# A nanobody against the acidic strands of a DUF2283 protein

A lone tyrosine, set among acidic side chains on a group of β-strands, marked the site on this bacterial DUF2283 domain-containing protein. The binder was a 126-residue nanobody, numbered sequentially along its chain. All structures and binding effects described here were computed, not measured.

Target sequence: MRLEYFPDTDTLYIQLTDVRGADAQEVAEDVVLDFDDKGNVIGIEIEHASRRMNLRDLHVSALPQAV

Starting nanobody: EVQLVESGGGLVQPGGSLRLSCAASGRTDSIKVMAWFRQAPGQEREFVAGINWRRGVTLYADSVRGRFTNSRDNSKNTLYLQMNSLRAEDTAVYYCAASQNRITLESIDEDTLDYWGQGTLVTVSS

Structure prediction before any mutation:
């Protein structure tokens, strides 16, 4: 999973898989889902992200990641 | 309304470089996707490169991948195409195009783009 912020357009992208996108749909204001050719969600785009969330805070717990 | 103006075309020797610009004006806040197409004499217009505006993600035609770089400057509403290692077969009129619709880069073709520039000529000749 990849989380990337684009400051110049205030866009947050959450890439769920590396599969190429076939379609995109705005499902709520400023929230766009990317789909593969089978209809699976492969990414989430949040537009105007700094107006919707605190981008300086990221809390992560219980992910299956060993250090 | 969106208006697109290409510039930067010219005559260059094989192996040379050019940088094309496409300045967008009008209602530019609605642009979702931009692309470069090209048309050689007697040929159909062909896709060169496309860009997702918000994320700057690009897709290239196989014939230009590794030689051309598509980029954009959001503050100037300007799309750029850096063309390196130019070949005679790159000779064409290059067009900038834009869509206000949320289309994927893989679905870009002439029918999915709403706005077109007038074109800028690139000639690659010794």
């Amino acid at each position: 999973m990849r989380l990337e912020y684009f400051p110049d357009t205030d866009t947050l992208y959450i890439q769920l898989t590396d599969v190429r996108g076939a379609d995109a749909q705005e499902v709520a204001e400023d929230v766009v889902l990317d789909f593969d050719d089978k209809g699976n969600v492969i990414g989430i785009e949040i537009e105007h992200a700094s107006r919707r969330m605190n981008l300086r805070d990221l809390h992560v717990s219980a992910l299956p990641q060993a250090v | 309304e969106v208006q697109l103006v290409e510039s930067g075309g010219g005559l260059v020797q094989p192996g040379g470089s050019l940088r094309l610009s496409c300045a967008a004006s009008g209602r530019t806040d609605s642009i979702k996707v931009m692309a470069w197409f090209r048309q050689a004499p007697g040929q159909e217009r062909e896709f060169v490169a496309g860009i997702n505006w918000r994320r700057g993600v690009t897709l290239y035609a196989d014939s230009v991948r590794g030689r051309f770089t598509n980029s954009r400057d959001n503050s100037k509403n300007t799309l750029y195409l850096q063309m390196n290692s130019l070949r005679a077969e790159d000779t064409a009129v290059y067009y900038c195009a834009a869509s206000q619709n949320r289309i994927t880069l893989e679905s870009i073709d002439e029918d999915t783009l709403d706005y077109w520039g007038q074109g800028t000529l690139v000639t690659v000749s010794s």

That tyrosine, target Y13, joined F6 in supporting the binder's CDR2 residue R55, which formed salt bridges with target D34 and E45. Binder R54 engaged target T9, T11 and E47. In CDR3, R102 lay against target V32 and paired with E26, E45 and E47, while T104 rested on target G21 to D23. Framework residues R72 and N74 held target D8.

Each step modified the template, meaning the best design up to that point.

## Step 1: K32Y and D111S

Once K32Y and D111S were made, the binder was predicted to grip the target more tightly than the starting design did. In CDR1, K32 had lacked a steady partner, whereas Y32 lay against target E45 and hydrogen-bonded to it. Binder R102 gave up its bridge to E45, and T104 left target A22. CDR3 position 111 made no lasting contact either way, so the tyrosine was the likelier contributor. Both changes entered the template.

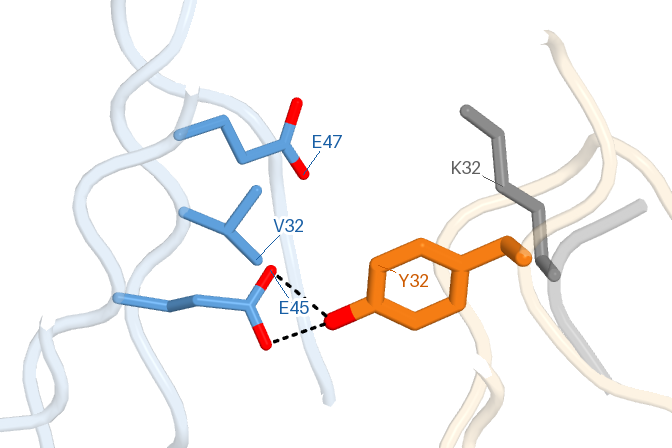
K32Y near target V32, E45 and E47, with the old side chain gray, the new one orange and target residues blue. In every panel, a dashed line is a polar contact in that particular model; only those that persist from model to model count as bonds in the text.

## Step 2: Y32S and N52T

The binder with Y32S and N52T underperformed the template in predicted binding. The short serine lost the tyrosine's packing and hydrogen bond with target E45, and CDR2 position 52 lost a glancing contact with the same glutamate. Binder T104 regained target A22, apparently too little compensation. Neither change was kept.

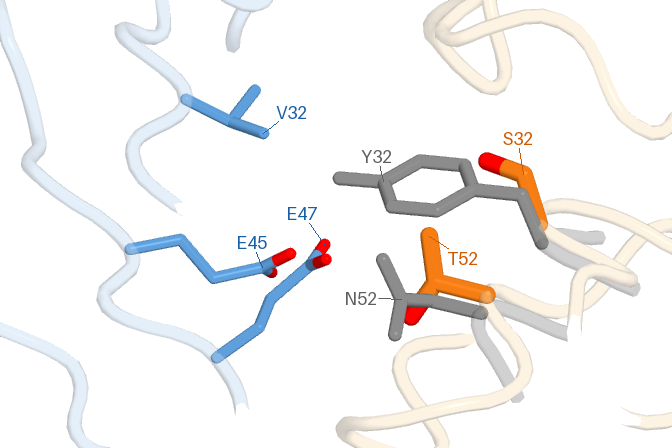
Y32S and N52T beside target V32, E45 and E47.

## Step 3: R55L and T104S

For modelled binding, R55L with T104S was severely detrimental. No reliable pose emerged, so the new contacts were unknown. Leucine could in principle cover target F6 and Y13, but it had no charge for D34 and E45. That seemed a larger loss than trimming binder T104 where it met target D23. The template stood.

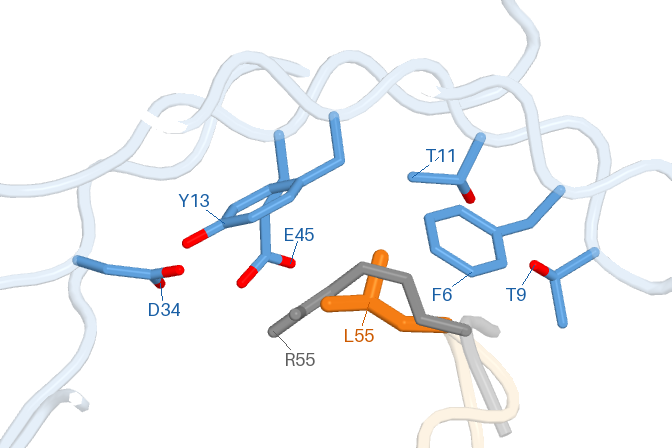
R55L among target F6, Y13, D34 and E45.

## Step 4: Y32F and R54K

The short version for Y32F and R54K was a prediction of worse binding. Without the hydroxyl, binder F32 had no steady hold on target E45. K54 kept only a backbone hydrogen bond to target T9, losing arginine's other contacts with T9, T11 and E47. Binder R102 and T104 recovered target E45 and A22, respectively. Either change could have caused the decline, and both were dropped.

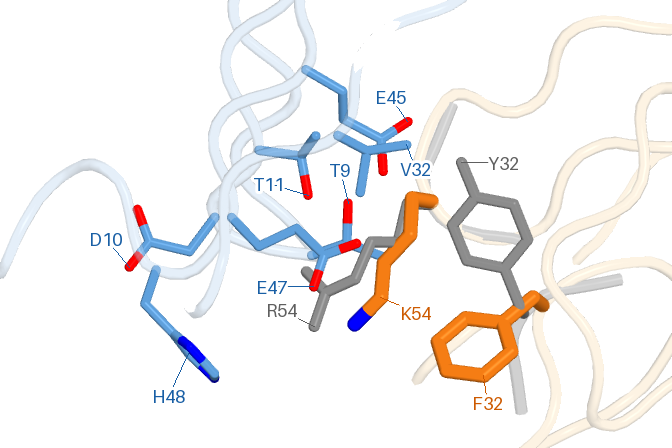
R54K and Y32F with target T9, T11, E45 and E47.

## Step 5: R55H, R102V and T104D

Under R55H, R102V and T104D, computed affinity went down sharply, and the binder could not be placed with confidence. The two arginines had supplied salt bridges to target E26, D34, E45 and E47. Removing them while adding a carboxylate near target D23 plausibly spoiled the charge match. The template was retained.

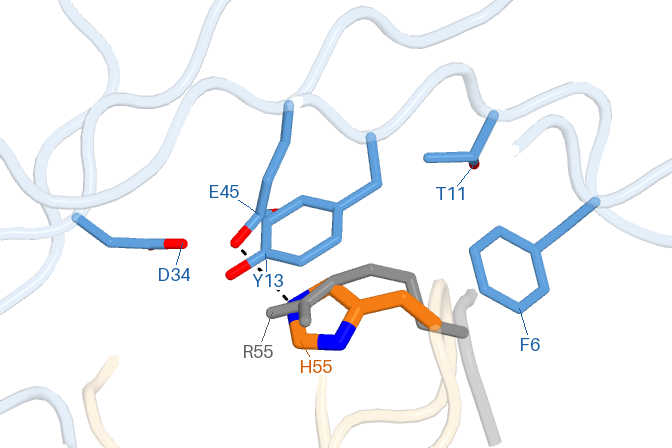
R55H beside target F6, Y13, D34 and E45.

## Step 6: N101K, R102K and T104H

Introduced into CDR3, N101K, R102K and T104H were a predicted improvement for binding. K102 preserved the contacts with target E26, V32 and E47, and K101 found no steady partner. Where T104 had reached only target D23, the larger histidine spread across G21, A22, D23 and D34. This wider footprint may have outweighed binder R54's loss of some contacts with target T9 and T11 as it settled against E45. All three changes were carried forward.

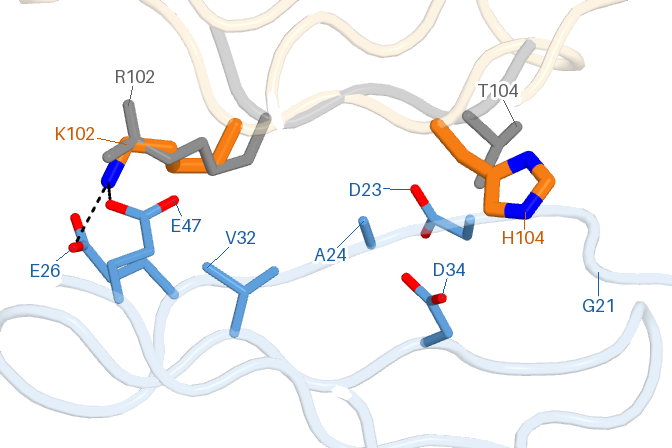
R102K and T104H with target G21, D23, E26, V32, D34 and E47.

## Step 7: K102R, H104T and S111D

With the reversions K102R, H104T and S111D, the binder was expected to hold the target more loosely than the template did. R102 bridged to target E47 but not E26, and T104 traded target G21 and D34 for A24. Binder R54 recovered its contacts with target T9 and T11. Because K101 remained, the result suggested that positions 102 and 104 had mattered in step 6, though S111D clouded the comparison. The reversions were discarded.

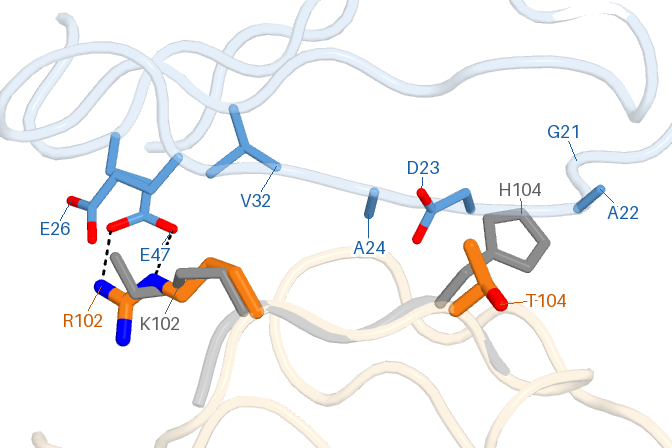
K102R and H104T near target A22, D23, A24, E26 and E47.

## Step 8: S99T, E106N and S107A

The binder with S99T, E106N and S107A, all in CDR3, was predicted to outbind the template. E106 had formed a salt bridge with target R20 and rested on A22. The neutral N106 instead lay against R20 and hydrogen-bonded to both it and the G21 backbone, perhaps helped by an amide's ability to donate as well as accept. Binder A107 lost serine's hydrogen bond to the target A22 backbone, and position 99 stayed out of steady contact. This variant became the template.

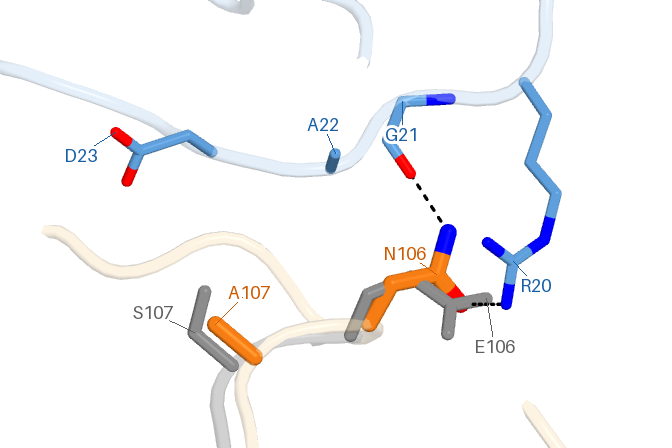
E106N and S107A against target R20, G21, A22 and D23.

## Step 9: Y32W and R55S

Y32W with R55S was strongly detrimental to predicted binding and left no trustworthy pose. Serine was too short to replace binder R55 across target F6 and Y13, and it carried no charge. Tryptophan lacked Y32's hydroxyl, so target E45 probably lost partners on both CDR1 and CDR2. Neither change survived.

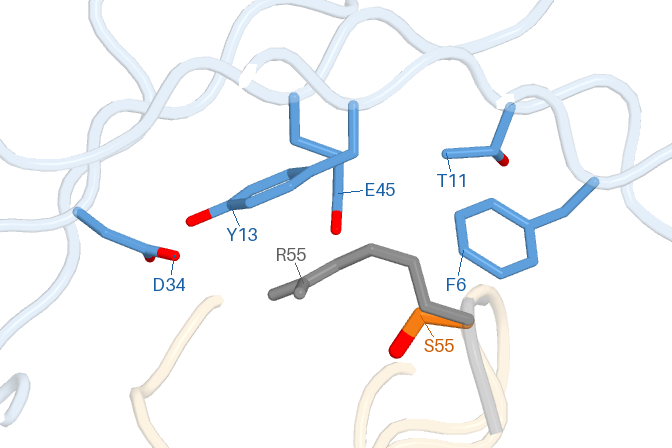
R55S laid onto the earlier design's pose, near target F6, Y13, D34 and E45.

## Step 10: Y32S and R54E

In short, the forecast for Y32S and R54E was much worse binding. The complex had no dependable arrangement. A glutamate at binder position 54 would be expected to repel target E47, its former salt-bridge partner, and S32 had already failed to reach target E45 in step 2. The template was unchanged.

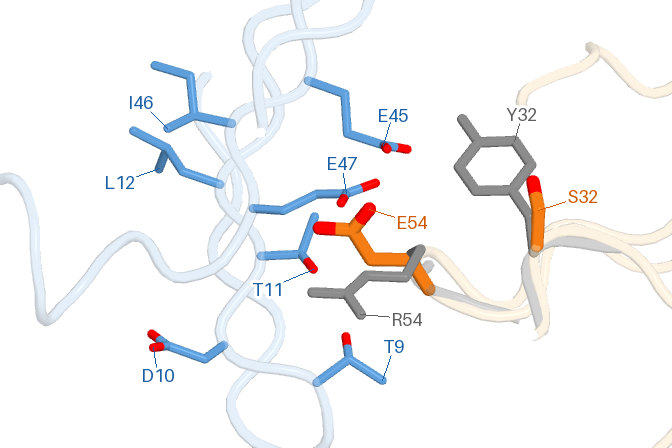
R54E and Y32S laid onto the earlier design's pose, with target T9, T11, E45 and E47.

## Step 11: Y32R and R54Q

Under Y32R and R54Q, modelled affinity held roughly steady. Binder Q54 kept hydrogen bonds to target T9 and T11 but lost the salt bridge to E47. Binder R32 formed that bridge instead, giving up the tyrosine's contacts with target E45. The charge facing E47 could apparently come from either loop. The template kept Y32 and R54.

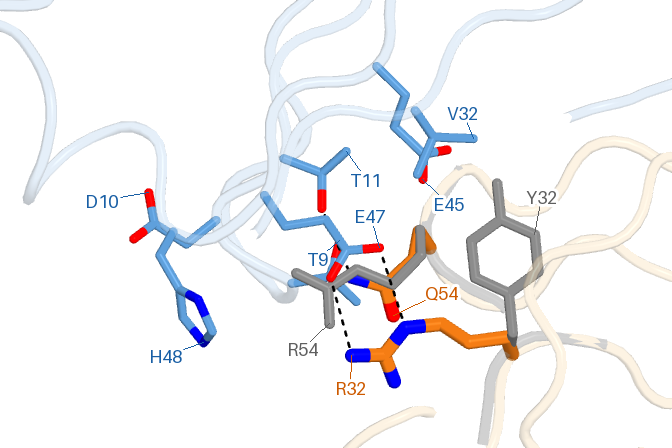
R54Q and Y32R around target T9, T11, E45 and E47.

## Step 12: K102R, H104L and N106D

Introduced together, K102R, H104L and N106D were a large setback for predicted binding. R102 lost target E26, and L104 exchanged target D34 for A24, echoing step 7. D106 paired with target R20 but lost the hydrogen bond to the G21 backbone. Added negative charge near an acidic surface may have compounded these losses. None of the changes was kept.

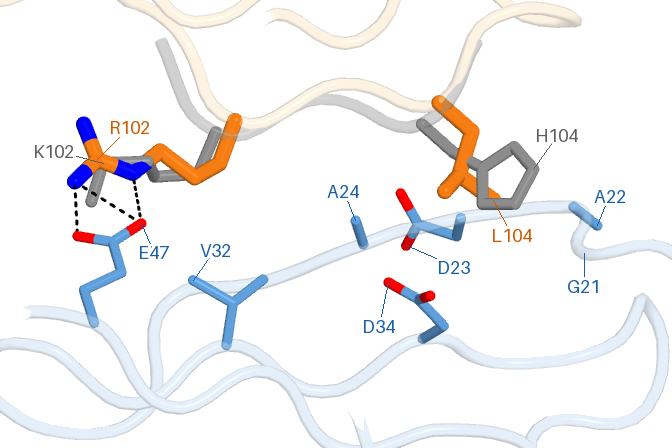
H104L and K102R with target G21, D23, A24, V32, D34 and E47.

## Step 13: W53H, R55F and I103Y

Once W53H, R55F and I103Y were made, the computed grip was far looser than the template's, with no credible pose. Binder W53 and I103 had only grazed target T9 and A24, respectively, so suspicion fell on R55F. Its ring might have suited target F6 and Y13 but could not pair with D34 or E45. The variant was set aside.

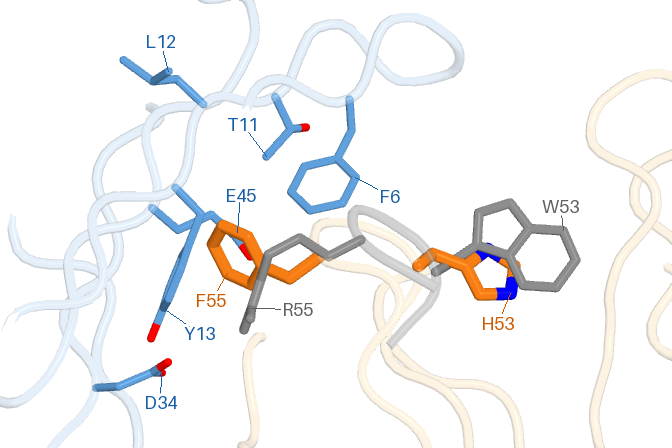
R55F and W53H laid onto the earlier design's pose, beside target F6, Y13, D34 and E45.

## Step 14: Y32V, R55K and N106I

The binder with Y32V, R55K and N106I fell far short of the template in predicted binding, and its placement was uncertain. Valine and isoleucine removed the polar groups that had bonded to target E45, R20 and G21. Lysine kept the charge at binder position 55 but lacked arginine's flat guanidinium group. These effects could not be separated, and the template stood.

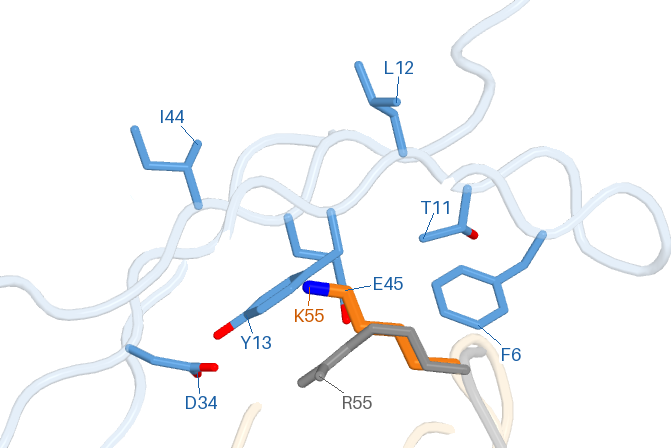
R55K laid onto the earlier design's pose, among target F6, Y13, D34 and E45.

## Step 15: N52S and I103Y

For computed binding, N52S with I103Y was beneficial. The contacts did not explain why. Binder Y103 only brushed target A24, as isoleucine had, while S52 lost asparagine's faint contact with target E45. Binder R54 also came away from E45. Both changes joined the template.

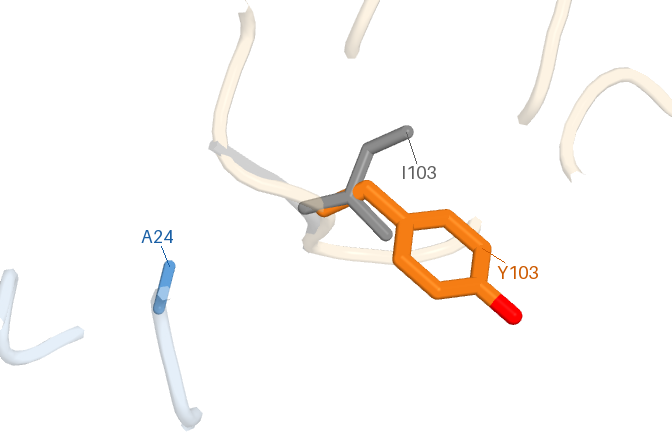
I103Y next to target A24.

## Step 16: R55W, Y103N and N106M

The verdict on R55W, Y103N and N106M was much weaker expected binding, without a reliable pose. Bulky, neutral tryptophan could not reproduce the salt bridges to target D34 and E45, and methionine lacked the amide that had bonded to target G21. Binder Y103 had little direct contact to lose, though its replacement may also have mattered. All three were dropped.

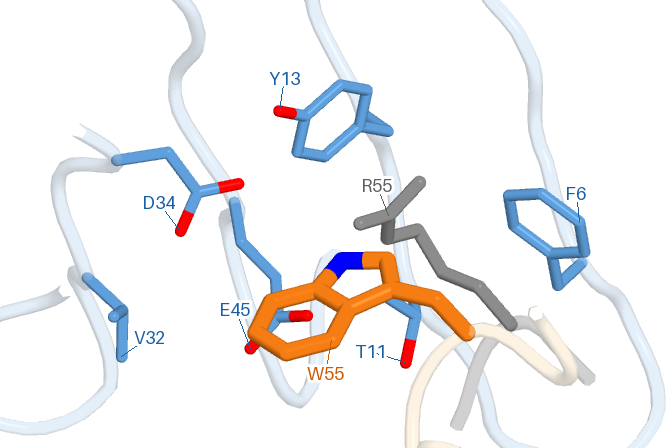
R55W laid onto the earlier design's pose, with target F6, Y13, D34 and E45.

## Step 17: D29S, L59T and D114A

Under D29S, L59T and D114A, one change in each CDR, predicted affinity stayed about level. None of these positions held the target steadily before or after. Removing acidic residues away from the contacts brought no evident benefit, and the template was retained.

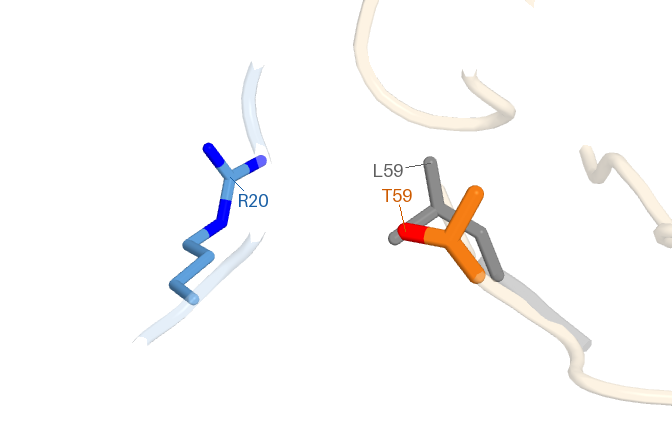
L59T shown with target R20.

## Step 18: Q100S and D109S

Introduced into CDR3, Q100S and D109S were about neutral for modelled binding. Neither the old nor the new side chains had a lasting target partner. As in step 17, the binder's net charge seemed to matter less than where its charges sat. The changes were not adopted.

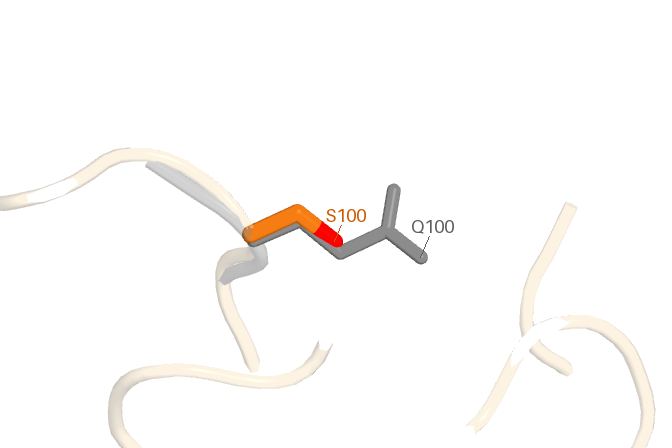
Q100S, with no target residue close enough to be drawn.

## Step 19: W53F, R55K and L59Y

With W53F, R55K and L59Y in CDR2, the binder was predicted to grip far more loosely than the template, and no convincing pose formed. Binder W53 had only skimmed target T9, and L59 had no steady contact. The likeliest cause was therefore that lysine could not match arginine in covering target F6 and Y13 while bridging D34 and E45. The template stayed as it was.

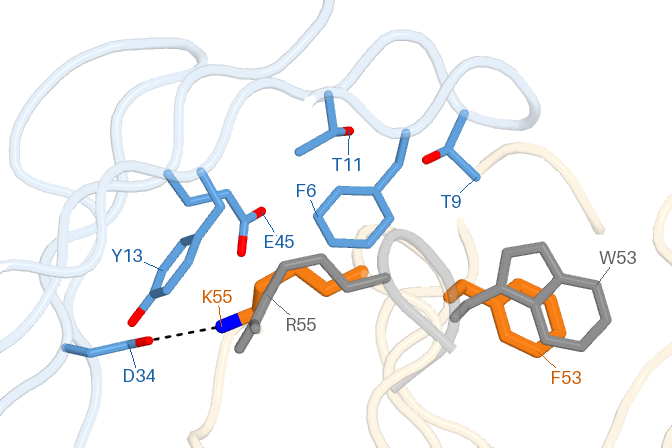
R55K and W53F near target F6, T9, Y13, D34 and E45.

## The resulting design

The best design was the template from step 15, carrying K32Y, N52S, S99T, N101K, R102K, I103Y, T104H, E106N, S107A and D111S. Its predicted binding was far better than that of the starting nanobody, although confidence in the modelled interface was only moderate.

Final sequence: EVQLVESGGGLVQPGGSLRLSCAASGRTDSIYVMAWFRQAPGQEREFVAGISWRRGVTLYADSVRGRFTNSRDNSKNTLYLQMNSLRAEDTAVYYCAATQKKYHLNAIDESTLDYWGQGTLVTVSS

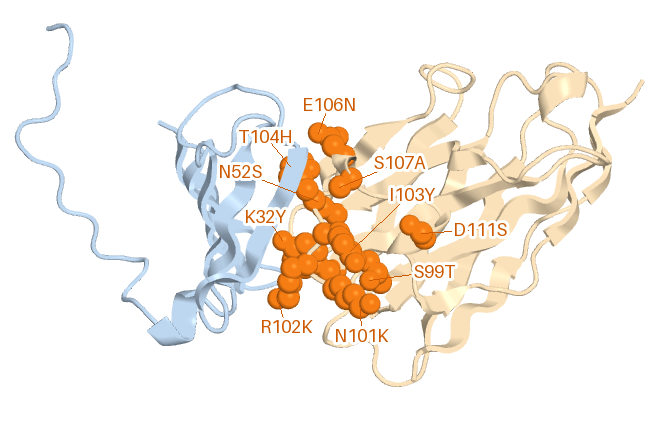
The whole final complex, with the target pale blue, the binder pale orange and side chains that differ from the start as orange spheres.

## What this target wanted from a binder

The predictions favored arginine at binder position 55, where it could lie against target F6 and Y13 and pair with D34 and E45. Every variant with leucine, histidine, serine, phenylalanine, tryptophan or even lysine there fared far worse, although each also carried other changes. Nearby, they favored binder Y32 for target E45 and binder R54 for target T9, T11 and E47, with the R32 and Q54 pair a comparable alternative. Framework R72 and N74 still held target D8 but were never varied.

In CDR3, the favored combination was K102 spanning target E26, V32 and E47, H104 covering target G21 to D23 and D34, and the neutral amide N106 bonding to the target G21 backbone. Binder S52 and Y103 helped as a pair, for no visible reason.

The predictions argued against replacing binder R55, removing Y32's hydrogen bond without a substitute polar contact, or using combinations that put acids at binder positions 54, 104 or 106. Stripping acids from positions outside the interface gained little in itself. Positive charge appeared most useful where it directly met a target carboxylate.